# Reading a Minibinder Interface on an IrrE N-Terminal-Like Domain

The target is an IrrE N-terminal-like domain-containing protein from *Ethanoligenens harbinense*. The binder is a 73-residue minibinder. Every structure and every binding effect described here is computed by a model; none is a laboratory measurement, and whether any design truly binds is unknown.

Target sequence: MTPLEYFLQKAADNGISVYELSLENIQSMIADLKDMDPAICLSSSGIFSSQEAAESMAHELGHFFTGTYYDSPYCANNRGKMEHQANIWMVKELLPVASIRKALKDGCREYWEIAEYCNCTEHLLETAIQIYRQKGLL

Starting binder sequence: QLLKKFNFSKEEIKEIYEEMPPEYKEMIEEFVENGGSLNIHVDLPNDDDDDLAELASKAGIALYIAMYKDKAQ

Computed backbone of the complex, before any changes:
């Protein structure tokens, strides 16, 4: 099962429909709108690989499982906190600290080497390392 | 199956909006007017917070249209 298939199934198991749409200037979206089932949207113009799609799915599912939705799209005050909590969920799912430690043990040193070893984007790896260092695990 | 793909043109979005039942149109209008009361998140590729409300509204409208078409199939 690919990571994308895993997260698509996880969404389905939680009643979340997933759509691919052409969206301007956004990567992905999750919505739990009044009187509708929750849904995730992945941008066909912003996502070009199965790896990127899986990471976007995990990110939006992080918001779903932690309940870190915006109170208002017009309020940026709490956005950083909400992104951080969703990112913690995503990182634990996609890139457990043990996976990074294994890459280091096996001789990877540069970010690109570790990302290739772990089959993730460098952006996800940077996020994961920041989180794990803050937690004292790296 | 689990990932449903839609590629709506501007003309198709307009046609779908005009054919929608009034209750769907009301939901979209309420979403646009009350963007501050919705359980949503959007992920921005360039982290541009200044336009978040506009981007969320456009994405939400597209999503409502996709959900409507999905259920009509």
């Amino acid at each position: 099962m690919t990571p994308l298939e895993y997260f698509l199934q996880k969404a389905a198991d939680n009643g979340i429909s997933v759509y691919e749409l052409s969206l301007e200037n956004i990567q992905s979206m999750i919505a739990d709108l009044k009187d509708m089932d929750p849904a995730i949207c992945l941008s066909s113009s912003g996502i070009f690989s199965s790896q990127e799609a899986a990471e976007s799915m995990a990110h939006e599912l992080g918001h779903f499982f932690t309940g870190t939705y915006y109170d208002s799209p017009y309020c940026a005050n709490n956005r950083g906190k909400m992104e951080h909590q969703a990112n913690i969920w995503m990182v634990k799912e996609l890139l457990p600290v043990a996976s990074i430690r294994k890459a280091l043990k096996d001789g990877c040193r540069e970010y690109w080497e570790i990302a290739e070893y772990c089959n993730c984007t460098e952006h996800l790896l940077e996020t994961a390392i920041q989180i794990y260092r803050q937690k004292g695990l790296l | 199956q689990l990932l449903k793909k839609f590629n709506f043109s501007k003309e198709e979005i307009k046609e779908i909006y005009e054919e929608m039942p009034p209750e769907y149109k009301e939901m979209i209008e309420e979403f646009v007017e009350n963007g501050g009361s919705l359980n949503i998140h959007v992920d921005l590729p360039n982290d541009d917070d200044d336009d978040l409300a506009e981007l969320a509204s456009k994405a939400g409208i597209a999503l409502y249209i996709a959900m409507y078409k999905d259920k009509a199939q």

The target's site is built around three strands: S17 to L21, Q27 to A31 and A39 to L42. Loops at S22 to I26 and D32 to D37 flank them. Nearby helices supply L8 and Q9, and also H59, E60 and H63, which belong to the HExxH motif typical of zinc metallopeptidases. The site therefore mixes greasy patches, exposed strand backbone and acidic side chains.

In the starting design, binder strand 1 (K4 to F6) pairs with target V18 and E20. Strand 2 (I40 to D43) runs beside target Q27 to I30, with H41 reaching E60, H63 and E83. Helix 3 lays L63, A66 and M67 over the target's strands, and helix 2 adds a few contacts near L33 and M36.

Each design below substitutes residues in the reference, which is the best design so far. The starting design is the first reference.

## 1. K5Y + H41F + V42W + L63Y

Is binding to the target worse or better with K5Y + H41F + V42W + L63Y?

Prediction: Worse, by a large margin.

In the reference, binder K5 lies against target E20, H41 hydrogen-bonds to E60, H63 and E83, V42 fills a space by I26 and M29, and L63 sits on Y19, M29 and A39. With all four changed, the model settles on no reliable arrangement, so new contacts cannot be read. Phenylalanine cannot replace histidine's side-chain hydrogen bonds, which may contribute, but the four effects cannot be separated. The reference stays as it is.

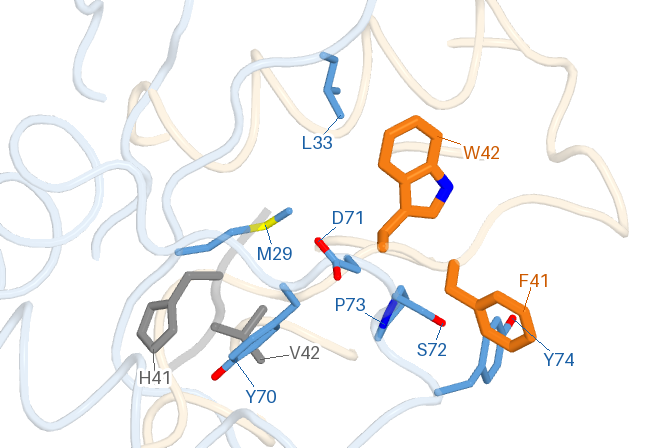
Close-up of H41F and V42W laid onto the earlier design's pose, near target M29, L33, Y70 and P73; old side chains are gray, new ones orange and target residues blue. These views use one predicted model apiece and draw its polar contacts as dashes; the text follows the consensus of the predictions, so the two can differ.

## 2. I40V + L44F + L55N + Y64I

Is the I40V + L44F + L55N + Y64I variant a weaker or stronger partner for the target?

Prediction: Stronger, it appears, by a clear step.

On strand 2, V40 touches target M29 and A31, where I40 touched A31 and P73. F44, in the following loop, stays on I26. On helix 3, N55 keeps I26 but leaves N25, and I64 keeps L33 but leaves M36. Elsewhere, binder K58 gains a salt bridge with target E24, and L63 reaches C41. The new pairing of opposite charges may help, though no single substitution earns the credit. All four carry forward into the new reference.

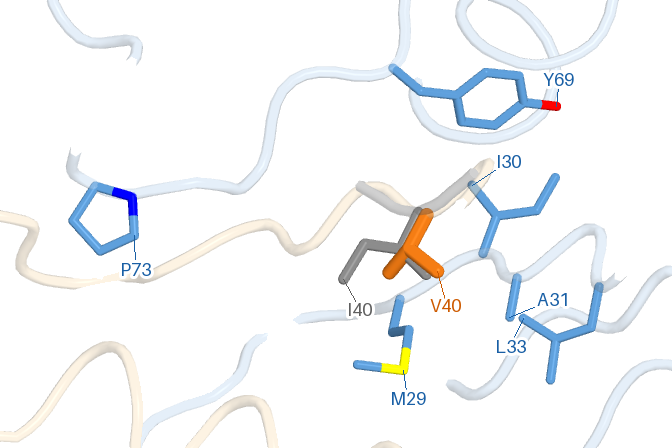
Close-up of I40V with target M29, I30, A31, L33, Y69 and P73.

## 3. G35M + A62Q

I would be grateful to learn whether the G35M + A62Q variant is expected to keep, gain or lose binding to the target.

Prediction: Likely to gain binding, again by a clear step.

Position 35, on helix 2, has no lasting target contact before or after. Position 62, on helix 3, changes more: A62 only grazes target L21 and L23, while the Q62 side chain hydrogen-bonds to the backbone of S22. A polar side chain that can make this bond plausibly suits the loop, but G35M may contribute through the binder itself. Both substitutions carry forward, and the reference now holds six changes.

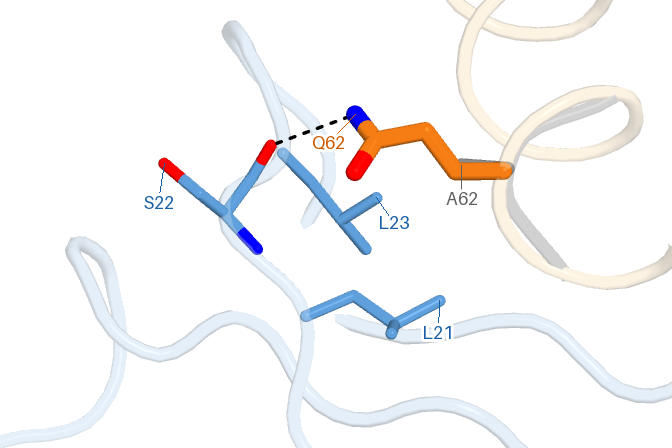
Close-up of A62Q with target L21, S22 and L23.

## 4. F31E + L38Q + K58A + K71E

Tell me whether the F31E + L38Q + K58A + K71E variant gains or loses affinity for the target.

Prediction: It loses affinity.

On helix 2, F31 rests on target M29; E31 makes only slight contact with L33. In the loop before strand 2, L38 sits firmly on L33, but Q38 meets L33 and D71 loosely. On helix 3, A58 cannot keep the salt bridge with E24, and E71 loses a faint contact with D37. A new hydrogen bond from binder D49 to N25 does not offset the predicted loss. Swapping greasy and positive side chains for polar, negative or small ones likely costs contact here, although the shares are unknown. The reference stands.

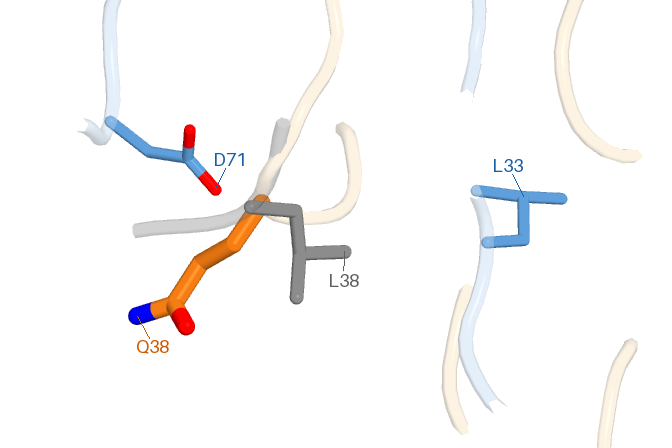
Close-up of L38Q with target L33 and D71.

## 5. M35L + V42L + Q62M + L63I

M35L + V42L + Q62M + L63I: keep or toss, binding-wise?

Prediction: Toss; binding worsens greatly.

L35 still has no lasting target contact. L42 holds I26 and M29 and adds Y70. M62 lies on L23 but gives up the side-chain hydrogen bond to the S22 backbone. I63 keeps C41 and touches M29, but leaves Y19 and A39. The lost hydrogen bond and the altered greasy contact at position 63 are both possible causes; the contacts do not decide between them. The reference stands.

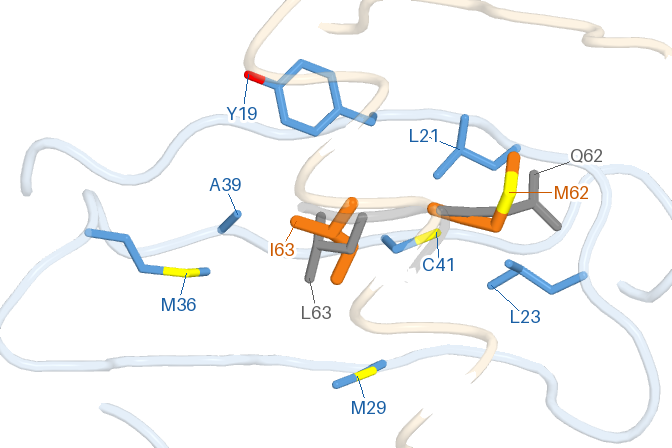
Close-up of L63I and Q62M with target Y19, L21, L23, M29, M36, A39 and C41.

## 6. M27E + V42Y

True or false: M27E + V42Y strengthens binding to the target.

Prediction: False; binding is essentially unchanged.

On helix 2, E27 still touches target M36 but brings a negative charge near D35. On strand 2, Y42 keeps M29 and loses I26. Losses by binder F31, N55 and A59 accompany gains by L38, P45 and N46, whose backbone now hydrogen-bonds to N25. These shifts may roughly cancel. The reference stands.

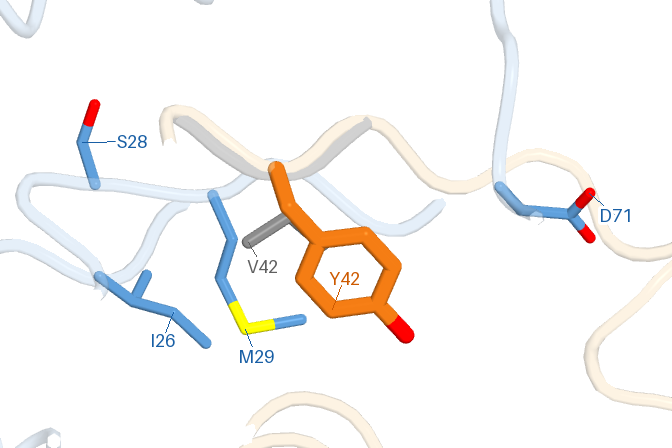
Close-up of V42Y with target I26, S28, M29 and D71.

## 7. L3F + F44Y + P45Q + N55F

Is binding to the target worse or better with L3F + F44Y + P45Q + N55F?

Prediction: Neither; unchanged.

Near the binder's start, F3 keeps target L8, V18 and E20, trading Y19 for L42. Y44 stays on I26. Q45 adds hydrogen bonds to N25 and Q27, while F55 extends its contact to E24 and N25. Binder L2 lets go of Q9. The added contacts bring no predicted gain, and the model does not show why. The reference stands.

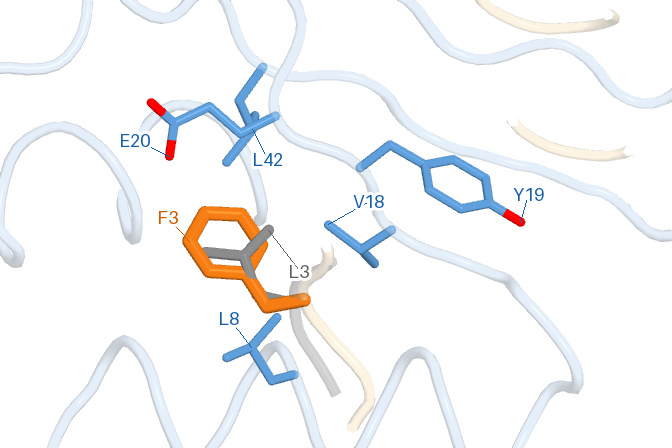
Close-up of L3F with target L8, V18, Y19, E20 and L42.

## 8. K5Y + N39A + A56V + A66R

Is the K5Y + N39A + A56V + A66R variant a weaker or stronger partner for the target?

Prediction: Weaker, it appears, and by a large margin.

In the reference, K5 forms a salt bridge with target E20. Y5 instead touches Y19 and L21 and pairs with E20 through backbone alone. A39 keeps N39's listed contacts with D32 and Y69, V56 barely meets I26, and R66 remains on Y19. Binder L2 and L3 both release L8. Losing the charge pair at E20 may matter, but the substitutions arrive together. The reference stands.

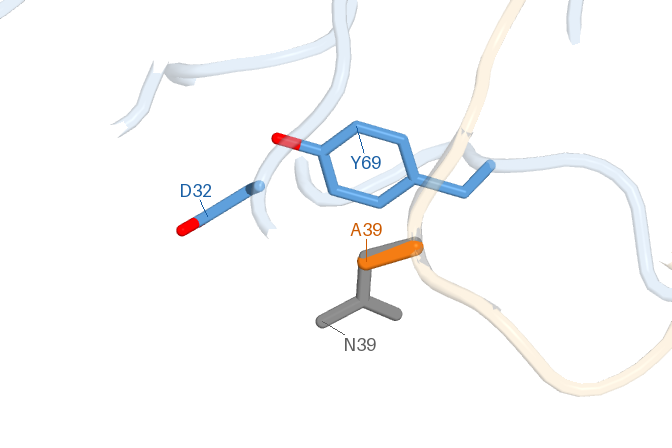
Close-up of N39A with target D32 and Y69.

## 9. F6Y + V40L + L63E + M67N

I would be grateful to learn whether the F6Y + V40L + L63E + M67N variant is expected to keep, gain or lose binding to the target.

Prediction: Likely to lose binding, and heavily.

In the reference, F6 covers target Y19 and L21, V40 sits on A31, L63 covers Y19, A39 and C41, and M67 spans Y19, M36, D37 and A39. The model finds no dependable placement for the substituted binder. Putting a charge at 63 and a polar side chain at 67 probably suits this greasy surface poorly, but the blame cannot be divided. The reference stands.

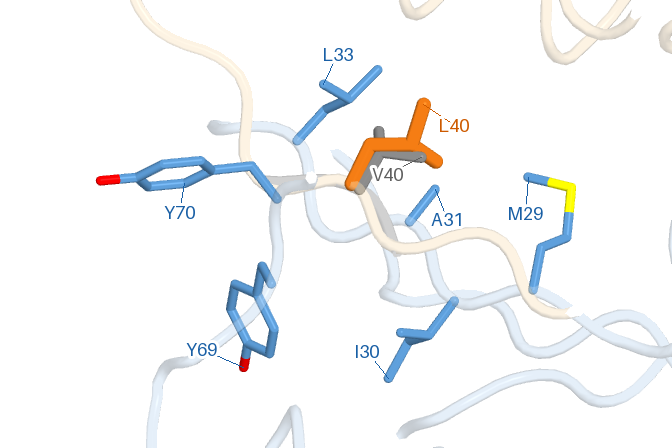
Close-up of V40L with target M29, I30, A31, L33, Y69 and Y70.

## 10. L2R + A59F

Tell me whether the L2R + A59F variant gains or loses affinity for the target.

Prediction: It loses affinity, by a large amount.

L2 normally rests on target L8 and Q9; R2 only grazes V18. On helix 3, F59 moves from M29 to L23, E24 and I26. Its greater bulk may disturb its neighbours, since K58 loses its salt bridge with E24 and Q62 its hydrogen bond to the S22 backbone. How much L2R adds is unclear. The reference stands.

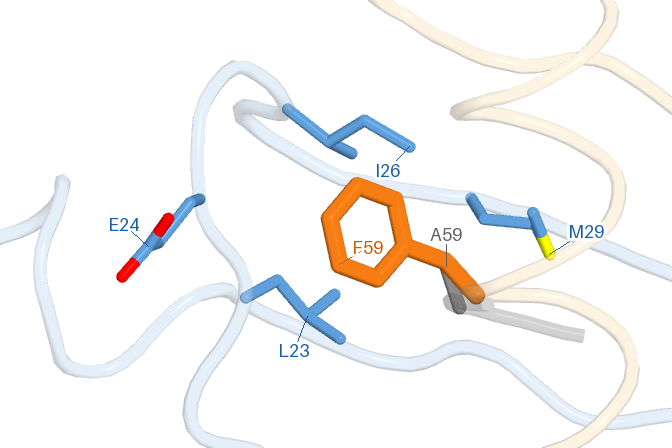
Close-up of A59F with target L23, E24, I26 and M29.

## 11. N39V + H41T

N39V + H41T: keep or toss, binding-wise?

Prediction: Toss; binding worsens.

V39 keeps target Y69 but loses D32, including the backbone pairing. T41 retains a hydrogen bond to E60, but not those to H63 and E83, nor the backbone pairing with I30. New contacts by N7, F44 and L52 do not make up the predicted deficit. Threonine's smaller side chain may simply reach less of this polar pocket, though N39V changes alongside it. The reference stands.

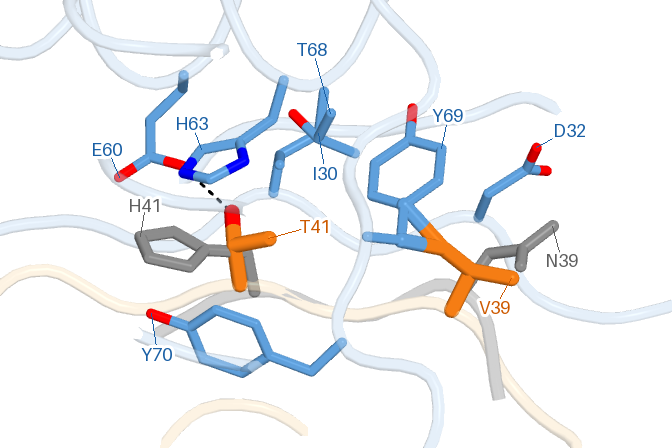
Close-up of H41T and N39V with target I30, D32, E60, H63, T68, Y69 and Y70.

## 12. L2N + N39Y

True or false: L2N + N39Y strengthens binding to the target.

Prediction: False; binding gets weaker.

Y39 preserves the listed contacts with target D32 and Y69. N2, however, gives up L8 and Q9 for a faint touch on V18, and neighbouring K4 loses its backbone pairing with V18. A polar side chain at position 2 probably suits L8 less well than leucine, but Y39 cannot be cleared of blame. The reference stands.

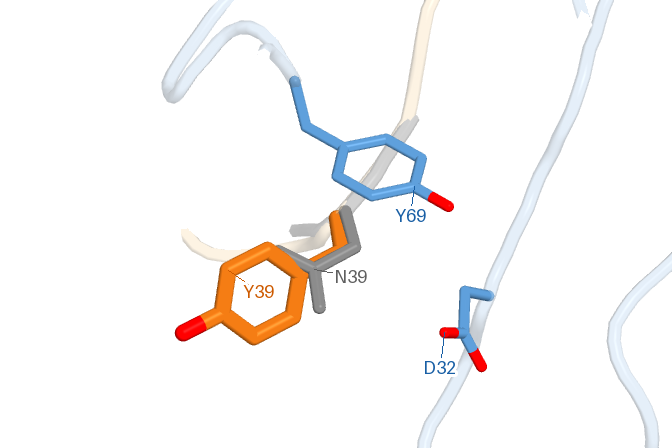
Close-up of N39Y with target D32 and Y69.

## 13. K4Y + M27L + V42I + D70E

Is binding to the target worse or better with K4Y + M27L + V42I + D70E?

Prediction: Neither; unchanged.

All four positions keep their contacts: Y4 pairs with target V18 and E20 and touches Y19, L27 stays on M36, I42 on I26 and M29, and E70 still hydrogen-bonds to Y19. M27L, V42I and D70E are mild swaps that preserve greasiness or charge, which likely explains part of the tolerance. The reference stands.

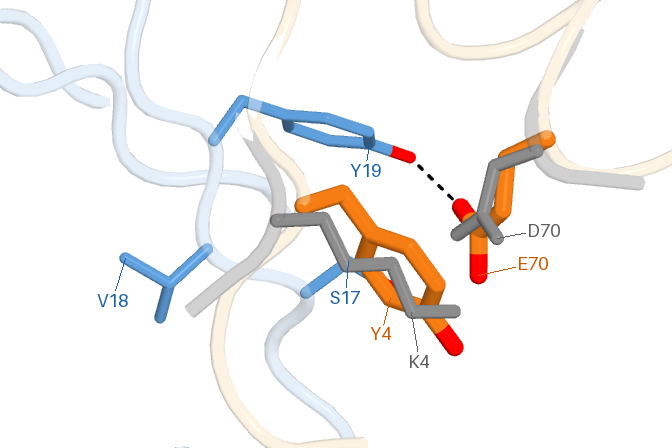
Close-up of K4Y and D70E with target S17, V18 and Y19.

## 14. L3W + F31M + M35V + V42M

Is the L3W + F31M + M35V + V42M variant a weaker or stronger partner for the target?

Prediction: Apparently neither.

W3 keeps target L8, V18 and E20, adds L4 and L42, and hydrogen-bonds to E20. M31 moves from M29 to L33, V35 gains Y74, and M42 keeps M29 but not I26. Binder L2, N55 and A59 each lose a contact. All four new side chains are largely greasy, like those they replace, and gains and losses may balance. The reference stands.

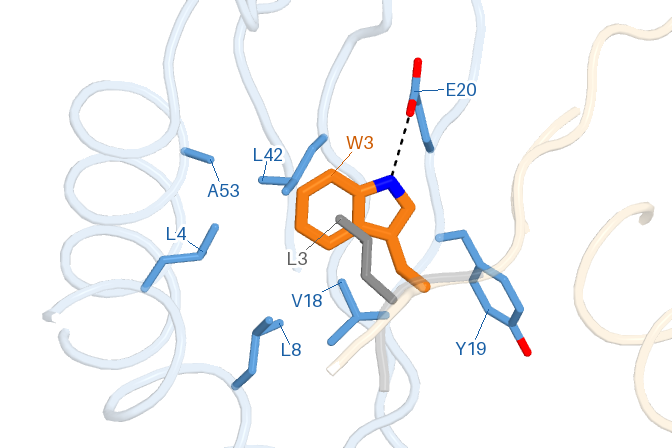
Close-up of L3W with target L4, L8, V18, Y19, E20, L42 and A53.

## 15. F6Q + N55E + A56Y + A59V

I would be grateful to learn whether the F6Q + N55E + A56Y + A59V variant is expected to keep, gain or lose binding to the target.

Prediction: Likely to lose binding, by a large margin.

Q6 keeps the backbone pairing with target E20 but no longer covers Y19 and L21. E55 turns to N25, Y56 to P73, and V59 adds L23 and I26 to M29. The K58 salt bridge with E24 and the Q62 hydrogen bond both vanish. Polar glutamine likely serves the greasy patch worse than phenylalanine, but helix 3 changes at the same time. The reference stands.

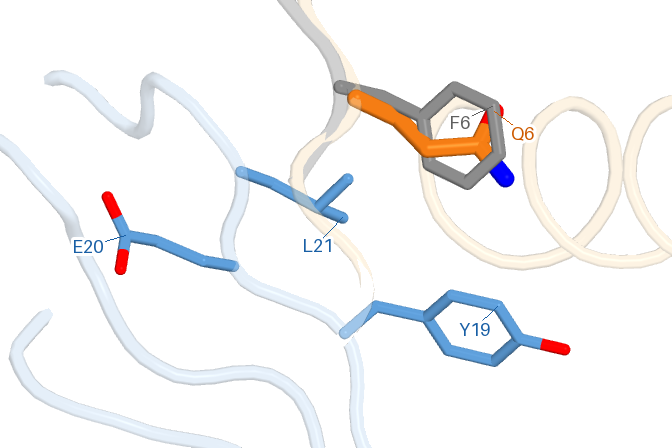
Close-up of F6Q with target Y19, E20 and L21.

## 16. L3F + K4R + Q62S + L63H

Tell me whether the L3F + K4R + Q62S + L63H variant gains or loses affinity for the target.

Prediction: It loses affinity, and a great deal of it.

F3 makes the same contacts as in design 7, where binding is predicted to hold, so it is an unlikely sole cause. R4 pairs with target E20 but not V18. The shorter S62 loses the hydrogen bond to the S22 backbone. H63 touches more residues, among them M29 and A31, and hydrogen-bonds to the A39 backbone, yet it leaves Y19. More contacts do not guarantee a better prediction. The reference stands.

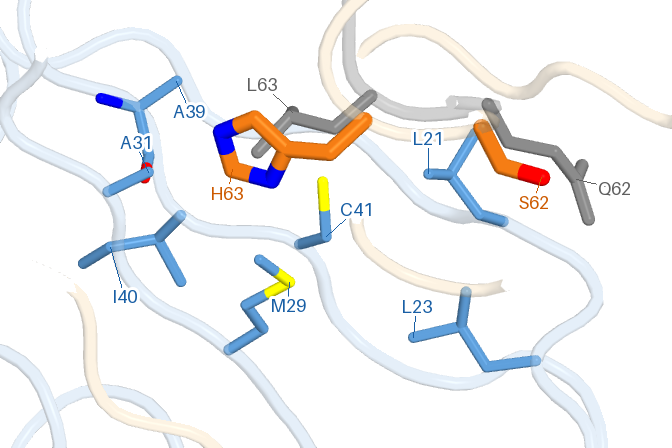
Close-up of L63H and Q62S with target L21, L23, M29, A31, A39, I40 and C41.

## 17. F6M + A66K

F6M + A66K: keep or toss, binding-wise?

Prediction: Toss; binding worsens greatly.

M6 stays on target Y19 but loses L21 and the backbone pairing with E20. K66 touches both Y19 and L21. Nearby, K58 loses its salt bridge with E24, and Q62 swaps its hydrogen bond to S22 for contact with L21. Methionine is greasy but not aromatic, so greasiness alone may not suffice at position 6; the shared change at 66 leaves doubt. The reference stands.

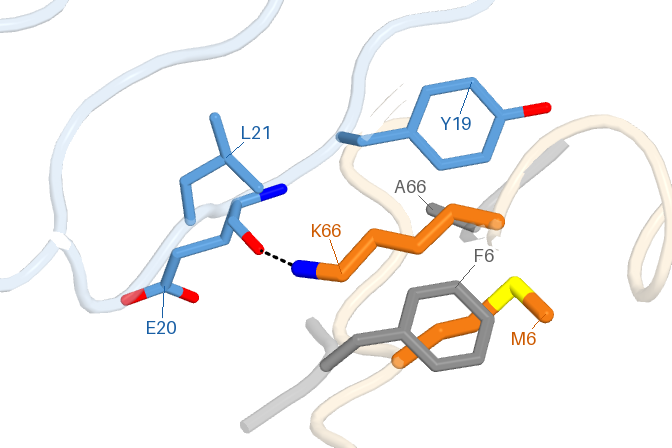
Close-up of F6M and A66K with target Y19, E20 and L21.

## The final design

The last reference is the best design overall. It carries I40V, L44F, L55N, Y64I, G35M and A62Q, and is predicted to bind far better than the starting design.

Final binder sequence: QLLKKFNFSKEEIKEIYEEMPPEYKEMIEEFVENMGSLNVHVDFPNDDDDDLAENASKAGIQLIIAMYKDKAQ

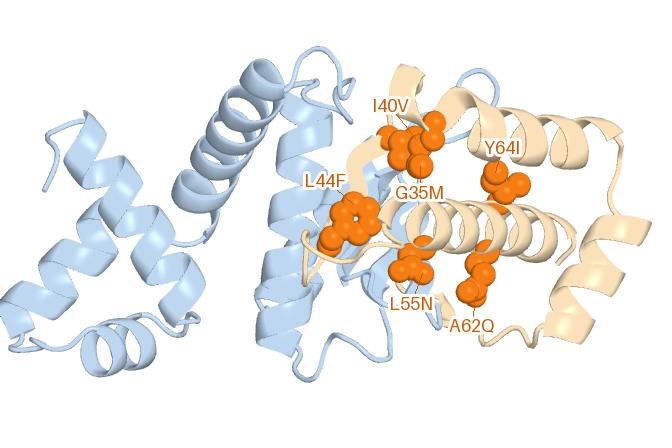
The whole final complex, with the target pale blue, the binder pale orange and the side chains that differ from the start shown as orange spheres.

## What this target wants from a binder

The predictions favor a greasy centre. Leucine at 63 sits over target Y19, A39 and C41, and designs replacing it with tyrosine, isoleucine, glutamate or histidine all fall far behind. Phenylalanine at 6, over Y19 and L21, shows the same pattern against tyrosine, glutamine and methionine. Every one of those designs carries other substitutions, so these are strong hints, not isolated proofs.

Around that centre, the predictions favor specific polar partners: lysine at 5 facing E20, histidine at 41 facing E60, H63 and E83, lysine at 58 facing E24, and glutamine at 62 reaching the S22 backbone. Asparagine at 39, beside D32, also outperforms the designs that replace it, although alanine and tyrosine there keep its contacts. At position 2, leucine against L8 looks preferable to arginine or asparagine.

Some positions appear forgiving. Position 3 accepts phenylalanine or tryptophan in designs that hold steady, and position 42 accepts isoleucine, methionine or tyrosine. Positions 27 and 70 also tolerate the swaps tried.

The predictions advise against charged or polar side chains in the greasy centre, against losing the polar partners at its edge, and against bulk at 59, where both larger side chains appear in much weaker designs. They also caution against counting contacts: several designs gain some and still fare no better.